The target was RimM, a bacterial factor that helps the small ribosomal subunit mature. The binder was a nanobody, numbered here sequentially along its chain rather than by an antibody scheme.

Target sequence: MAESAGGLLWAGKIVAPHGLKGGLKVRTSPDRFPLLENCRRLVLRHADGRLDPRQVMLAAAGKKGFFLRLRDVEEIDEAEKLCGCDILIDPAEIPEDPRDDRYPFKLIGLSVVDGRLGDLGTVEDFFTTAAHGILVVEGRFGEVLIPAIGRFLTEIDRERGIIVADLPEGLVATE

Starting nanobody: QVQLVESGGGLVQPGRSLRLSCAASGYTLKNHYSAWYRQAPGKQRELVASIFGPGFIIYADSVKGRFTISRDNGKNTVYLQMNSLKPEDTAVYYCNVGYYNYWGQGTQVTVSS

Folding the sequences together gives this model.
Amino acid sequence: MAESAGGLLWAGKIVAPHGLKGGLKVRTSPDRFPLLENCRRLVLRHADGRLDPRQVMLAAAGKKGFFLRLRDVEEIDEAEKLCGCDILIDPAEIPEDPRDDRYPFKLIGLSVVDGRLGDLGTVEDFFTTAAHGILVVEGRFGEVLIPAIGRFLTEIDRERGIIVADLPEGLVATE
Amino acid sequence: QVQLVESGGGLVQPGRSLRLSCAASGYTLKNHYSAWYRQAPGKQRELVASIFGPGFIIYADSVKGRFTISRDNGKNTVYLQMNSLKPEDTAVYYCNVGYYNYWGQGTQVTVSS
């Protein structure tokens, strides 16, 4: 049940211990790797719903998956107790410029304004494909998914909190 | 309860065609994101084709001109017509709707002599 919630973004699930010293194997999709790699803090959501803030000591993508080390998780028994937890990340915890200004996680919370359609709403989430990112925008047209392509997203004004869009016909349902 | 039922995969020779179907229940496809992804052994899942909103379509470069995505809103079904299949198209193909929220179980497509 991979869900974002309450301003926190879902970033993966702990599925197994990794090694004998508290490492954690994470099941996630590649579009969440930059989110996991760049956070210093995360929130584990336990099966009973309890939120469990943790400090990240190491995060790395490897050939066999994504791996984490968390503060105060130093033995395999401790790692096993965390299996099944969802990993949630507050976008505010991510360092300001890990890669590209158009990387979708940095766009969460911004308003999207299209030159022809006006206010489309707020970026609530994202995902990536091999070709590009996709913004999930929620507003007066409902859910609008927008490819994060320079031709479509013509300006990003972080100080005003606005993304200026020039979307093609057929992308947004207007009726 | 959203359910996606994929069908149409199989074993075929190079150059042949297959049509994949993804019938949705509990989620209306009209005006919403739908996509086909595929994953070959040892590789990451990759986008094949997508429909945004009422009908804006994007294809992966590797399938342009050979594959066609379409949606029948009346049947609440999204299709992938795959023509001129090549061995490199061999993969498990997944239907995806509602962006990351709903995935089908996958259907195997194998293209070999």

The site combined a largely hydrophobic strand surface on the target, including F127, I134, L145 and P147, with neighbouring loops, notably P168 to A173. The nanobody's CDR2 lay against the strands and that loop, with CDR1, CDR3 and part of the framework also making contact.

Nothing was measured in a lab: every structure and every outcome was a computed prediction. Each round made substitutions in the best design so far, called the template, and was compared with it.

## Round 1: Y100R

In CDR3, Y100 had hydrogen-bonded to the target's D31 and rested against D31 and F127. With arginine there, the design scored above the template and replaced it. R100 gave up those contacts for a salt bridge with the target's D125, suggesting that a positive charge suited this acidic edge of the site.

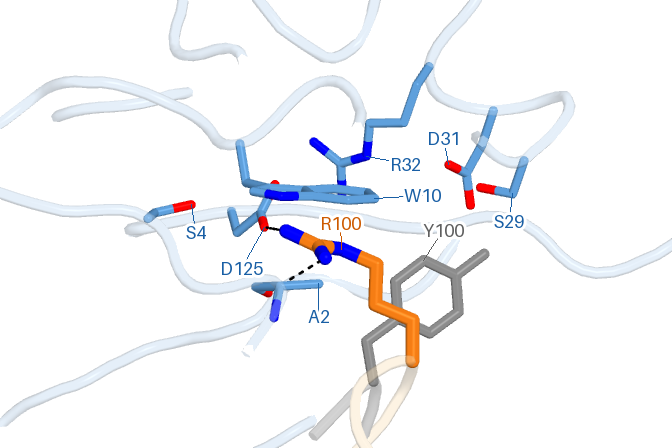
Y100R near the target's D31 and D125, with the old side chain gray, the new one orange and target residues blue. Dashes in these pictures mark polar contacts in a single prediction; the text goes by what most predictions agree on, which may be fewer bonds.

## Round 2: I58E

CDR2's I58 had packed against the target's P147. Glutamate in its place scored below the template and was dropped. No binding arrangement was predicted with confidence, but losing a hydrophobic contact may have been costly in this background.

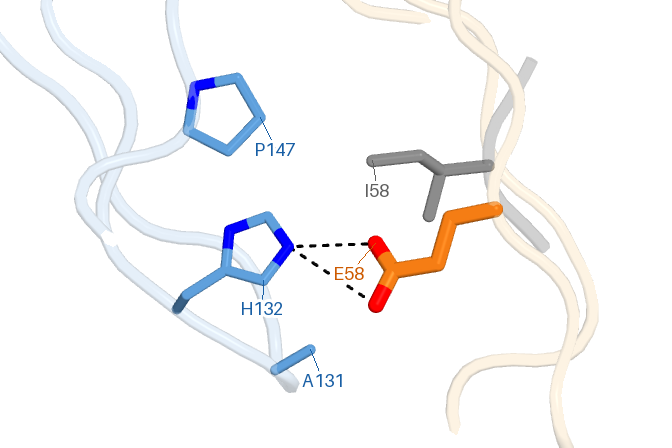
I58E beside the target's A131, H132 and P147.

## Round 3: I58Y

The same isoleucine, the partner of the target's P147, became tyrosine. This variant fell far below the template, again without a reliable placement. The large, flat ring perhaps fitted poorly where a compact, branched side chain had sat.

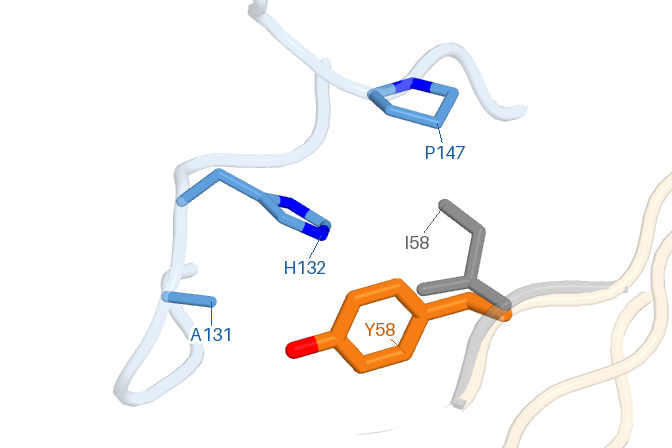
I58Y, laid onto the earlier design's pose, near the target's A131, H132 and P147.

## Round 4: H32K, F52I, I58E

H32 in CDR1 had no consistent partner, while in CDR2, F52 had touched the target's I134, L145 and P147, and I58 had touched P147. Together the three substitutions scored far above the template, and all were carried forward.

K32 formed a salt bridge with the target's E143. I52 lay against I134, L145 and L171, and E58 packed and hydrogen-bonded with H132. Nearby, the binder's Y33 gained the target's T129 and its Y37 bonded to the backbone of A130, while contacts from N31 to A173 and from Y33 and Y99 to L145 disappeared. Since I58E alone had hurt, its value apparently depended on its companions. The smaller I52 may have let the binder settle differently, but no single substitution could take the credit.

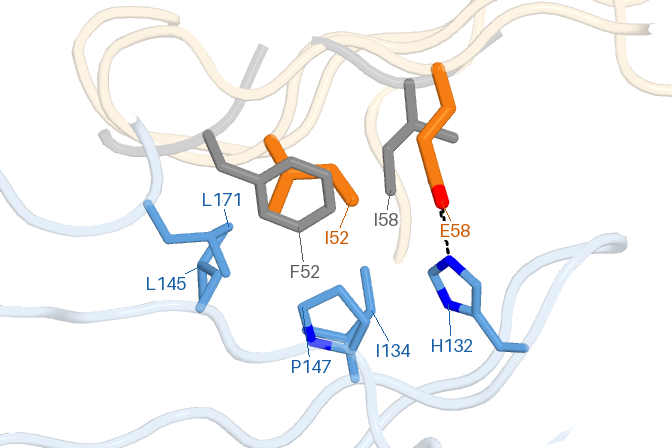
F52I and I58E among the target's H132, I134, L145, P147 and L171.

## Round 5: F56Y, Y99N

F56 in CDR2 had nestled against the target's F152, P168 and L171, with a backbone hydrogen bond to G170. Y99 in CDR3 had leaned on the target's F127. The pair scored above the template, and both were kept. Y56 and N99 held the same partners as their predecessors, so the contacts did not explain the gain.

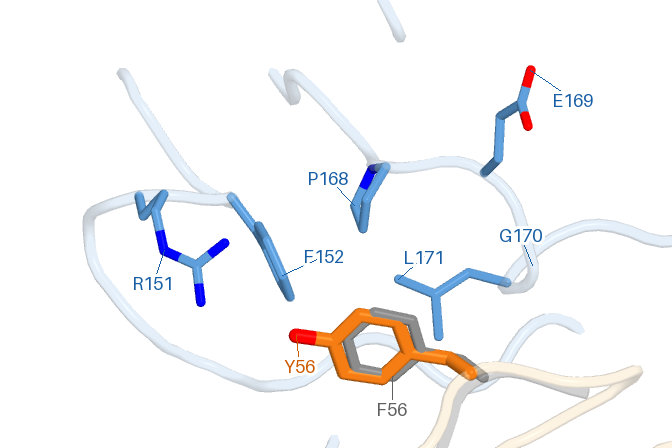
F56Y beside the target's F152, P168, G170 and L171.

## Round 6: I52F, P54G

In CDR2, I52 had contacted the target's I134, L145 and L171, and P54 had covered L171, V172 and A173. This combination came in below the template. F52 exchanged I134 for P147, and G54 made only a backbone bond to G170. Some starting contacts returned, but the K32 salt bridge and Y33's hold on the target's T129 and I134 were lost. The restored ring may have shifted the binder back, though losing proline's packing could also have mattered.

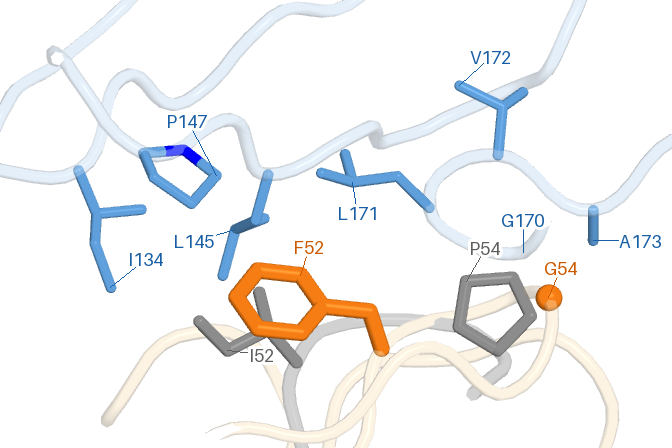
I52F and P54G with the target's I134, L145, P147 and G170 to A173.

## Round 7: G55S, Y56L

Both G55 and Y56 had made backbone bonds to the target's G170, and the tyrosine ring had lain on F152, P168 and L171. The variant scored far below the template, and its position on the target was uncertain. Serine may have strained the turn, or leucine may have filled the ring's place poorly.

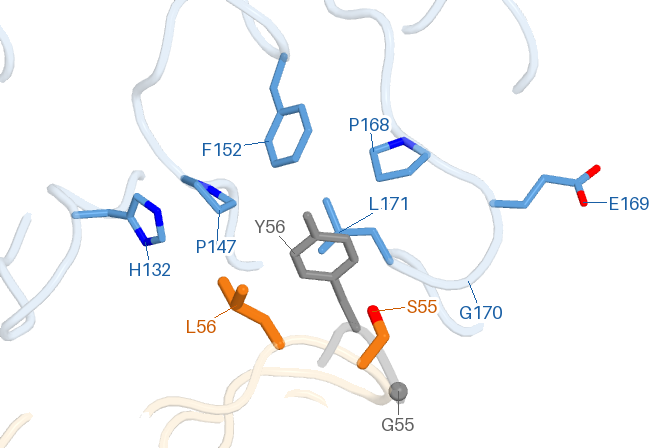
G55S and Y56L near the target's F152, P168, G170 and L171.

## Round 8: E58L, G98A

E58 had hydrogen-bonded to the target's H132, while G98 in CDR3 had only grazed F127. The result was far below the template. L58 scarcely reached H132, A98 added no real contact, and the binder's I52 slid from the target's I134 to P147. Leucine's inability to accept a hydrogen bond was a plausible cause, although the alanine was not tested separately.

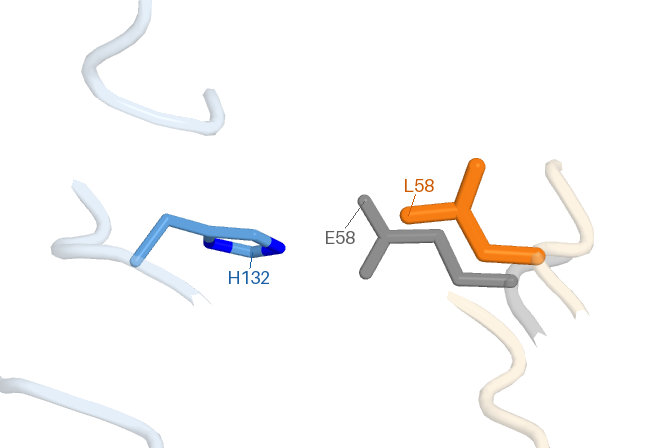
E58L next to the target's H132.

## Round 9: G55R

G55 had met the target only through its backbone bond to G170. Arginine here put the design far below the template. R55 kept that bond and even packed against G170, while I52 lost the target's I134. The contacts hardly accounted for so large a drop. Glycine adopts backbone angles that other residues resist, and the turn may have needed that freedom beside P54.

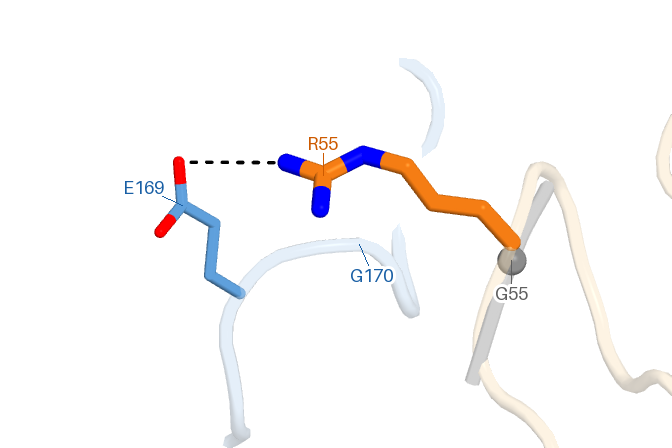
G55R beside the target's E169 and G170.

## Round 10: G55Y, Y56F

These substitutions altered both CDR2 residues bonded to the target's G170, including the ring against F152, P168 and L171. They scored far below the template. The nanobody was modelled in a different pose, with Y55 against the target's Y103, L107, I156 and R158, and F56 against P104, L107, F126, A148 and I156. These new contacts evidently did not make up for the original arrangement.

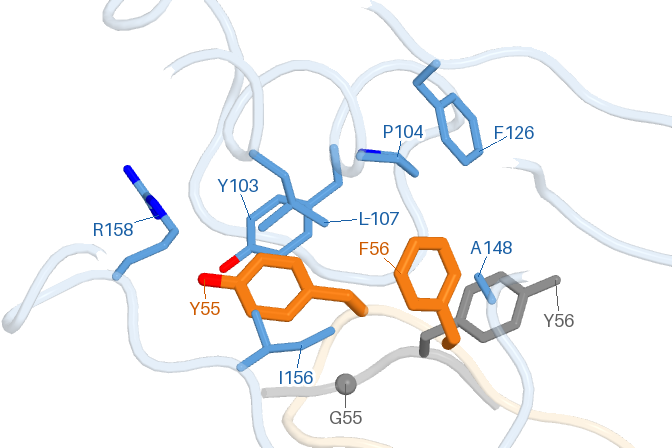
G55Y and Y56F, with the old binder laid onto the new pose, near the target's Y103, L107, F126 and I156.

## Round 11: Y56F

This substitution removed just the hydroxyl from the ring lying on the target's F152, P168 and L171. The design landed far below the template. Its pose also changed, bringing F56 to the target's Y103, P104, L107, A148 and I156. Phenylalanine had held the original site while the binder still had Y99, so the hydroxyl seemed important specifically in the N99 background. No hydrogen bond from it was seen to explain why.

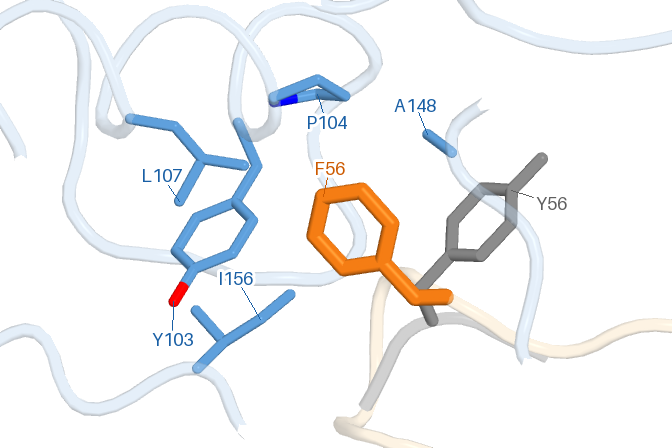
Y56F, with the old binder laid onto the new pose, among the target's Y103, P104, L107, A148 and I156.

## Round 12: Y33H, I52L, G53K

Y33 in CDR1 had spanned the target's F127, T129 and I134. In CDR2, I52 had touched I134, L145 and L171, and G53 had brushed L145 and G170. The trio scored far below the template and gave no trustworthy pose. A smaller, more polar ring and a new charge beside the hydrophobic strands were both plausible liabilities, but their effects could not be separated.

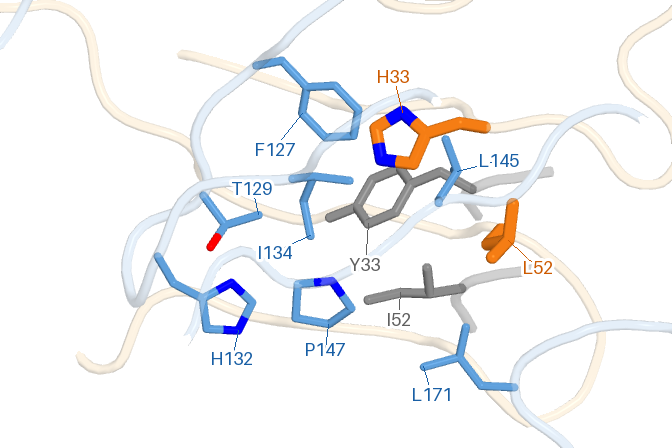
Y33H and I52L facing the target's F127, T129, I134, L145 and L171.

## Round 13: K32N

K32 in CDR1 had paired with the target's E143. Asparagine scored far below the template. Shorter and uncharged, N32 only skimmed E143 and L145, and I52 lost the target's I134. As the substitution came alone, it was good evidence that the salt bridge supported the predicted binding.

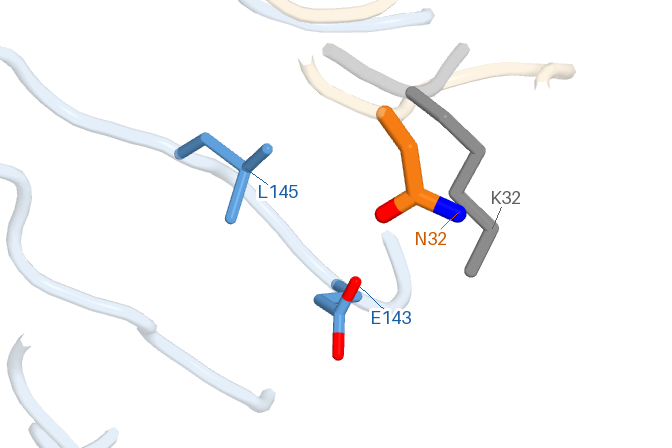
K32N near the target's E143 and L145.

## Round 14: P54A, G55R, I57A

Within CDR2, P54 had covered the target's L171 to A173, G55 had bonded to G170, and I57 had no lasting contact. The variant scored about level with the template, which stayed in place.

A54 made backbone bonds to the target's G170 and L171 and touched A173. R55 kept the G170 bond and added a salt bridge to E169, while A57 stayed clear. The framework's L47 gained the target's A130 and A131, and I52 lost I134. Arginine had been costly alone, so removing the rigid proline may have helped the turn accommodate it, though I57A could have contributed.

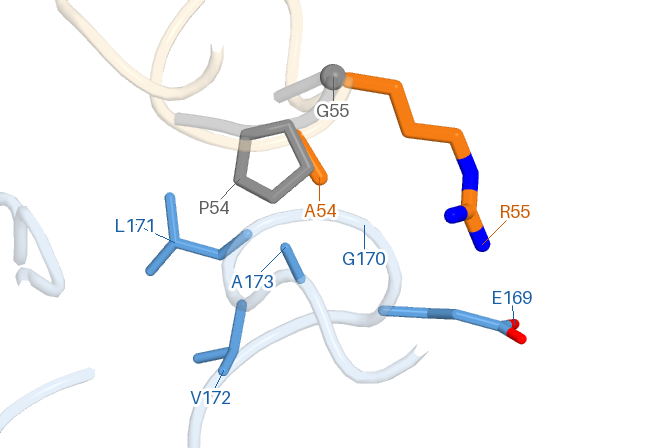
P54A and G55R along the target's E169 to A173.

## Round 15: Y56D

Aspartate replaced the CDR2 ring that had packed against the target's F152, P168 and L171. The score dropped far below the template's, and no dependable pose emerged. A short, charged side chain was probably a poor match for this hydrophobic patch.

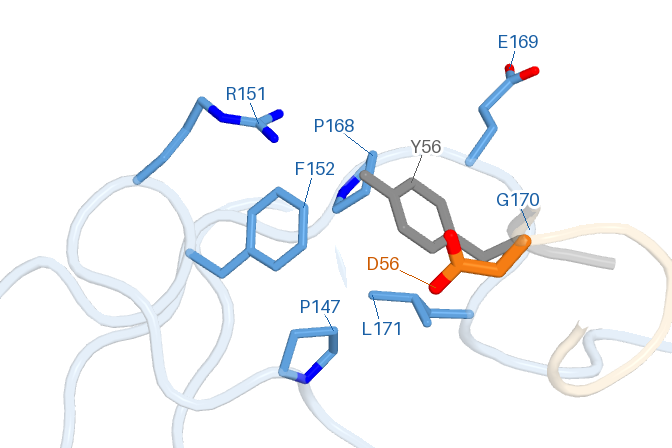
Y56D, laid onto the earlier design's pose, near the target's F152, P168 and L171.

## Round 16: Y33F, G55P, N101L

Y33 had lain across the target's F127, T129 and I134, G55 had bonded to G170, and N101 in CDR3 had just brushed S29. This set scored far below the template, with its placement unresolved. Proline restricts the backbone and cannot donate a hydrogen bond, making G55P a likely but unisolated cause.

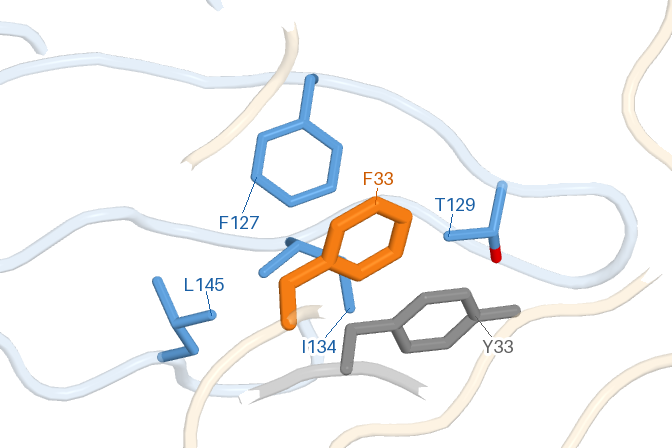
Y33F near the target's F127, T129, I134 and L145.

## Round 17: P54N, R100K

P54 had rested on the target's L171, V172 and A173. R100, despite its earlier salt bridge, had no steady partner in this template. The pair scored below the template. N54 still touched V172 and A173 but traded packing on L171 for a backbone bond, and K100 found no partner either. Proline's nonpolar ring may have suited this loop better, although lysine's share was unknown.

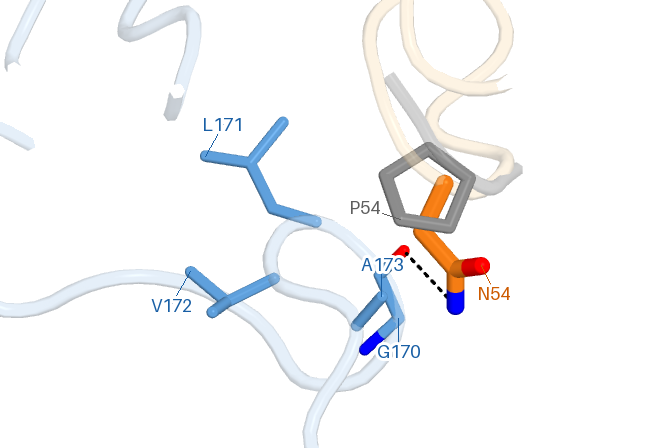
P54N against the target's G170 to A173.

## Round 18: I52L

I52 in CDR2 had bridged the target's I134, L145 and L171. Its isomer leucine scored below the template. L52 kept I134 and L145 but exchanged L171 for P147, while the binder's P54 gained the target's G170. With size and hydrophobicity nearly unchanged, the position of the branch probably made the difference.

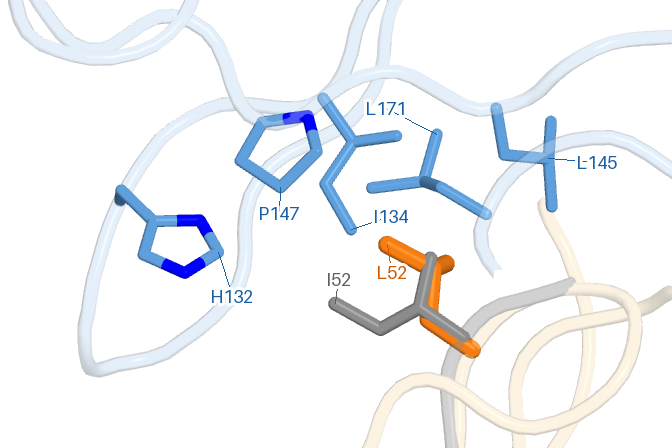
I52L among the target's I134, L145, P147 and L171.

## The resulting design

The best design was the template from round 5, carrying H32K, F52I, F56Y, I58E, Y99N and Y100R. It scored far above the starting nanobody, and its interface was predicted with moderate confidence.

Final nanobody: QVQLVESGGGLVQPGRSLRLSCAASGYTLKNKYSAWYRQAPGKQRELVASIIGPGYIEYADSVKGRFTISRDNGKNTVYLQMNSLKPEDTAVYYCNVGNRNYWGQGTQVTVSS

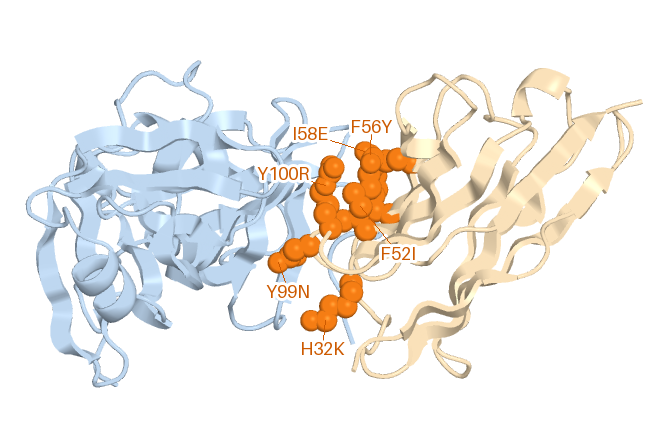
The whole final complex, with the target pale blue, the binder pale orange and side chains that differ from the start as orange spheres.

The predictions favored a hydrophobic centre flanked by polar partners. At the centre, the binder's I52 joined the target's I134, L145 and L171, Y33 covered F127, T129 and I134, and Y56 lay on F152, P168 and L171. The binder's P54 and G55 fitted the target's G170 to A173 loop through packing and backbone bonding. Around the edge, the predictions favored a long positive side chain at binder position 32 for the target's E143 and, alongside K32 and I52, glutamate at 58 for H132. The binder's Y37 bonded to the target's A130 backbone and N99 touched F127, while R100 helped early but kept no steady contact.

The predictions disfavored removing the charge at 32, changing the branching at 52, and replacing tyrosine at 56, even with phenylalanine once N99 was present. Every replacement of G55 also fared badly while P54 remained. These preferences depended on context, so a substitution that failed alone could still belong in a favorable combination.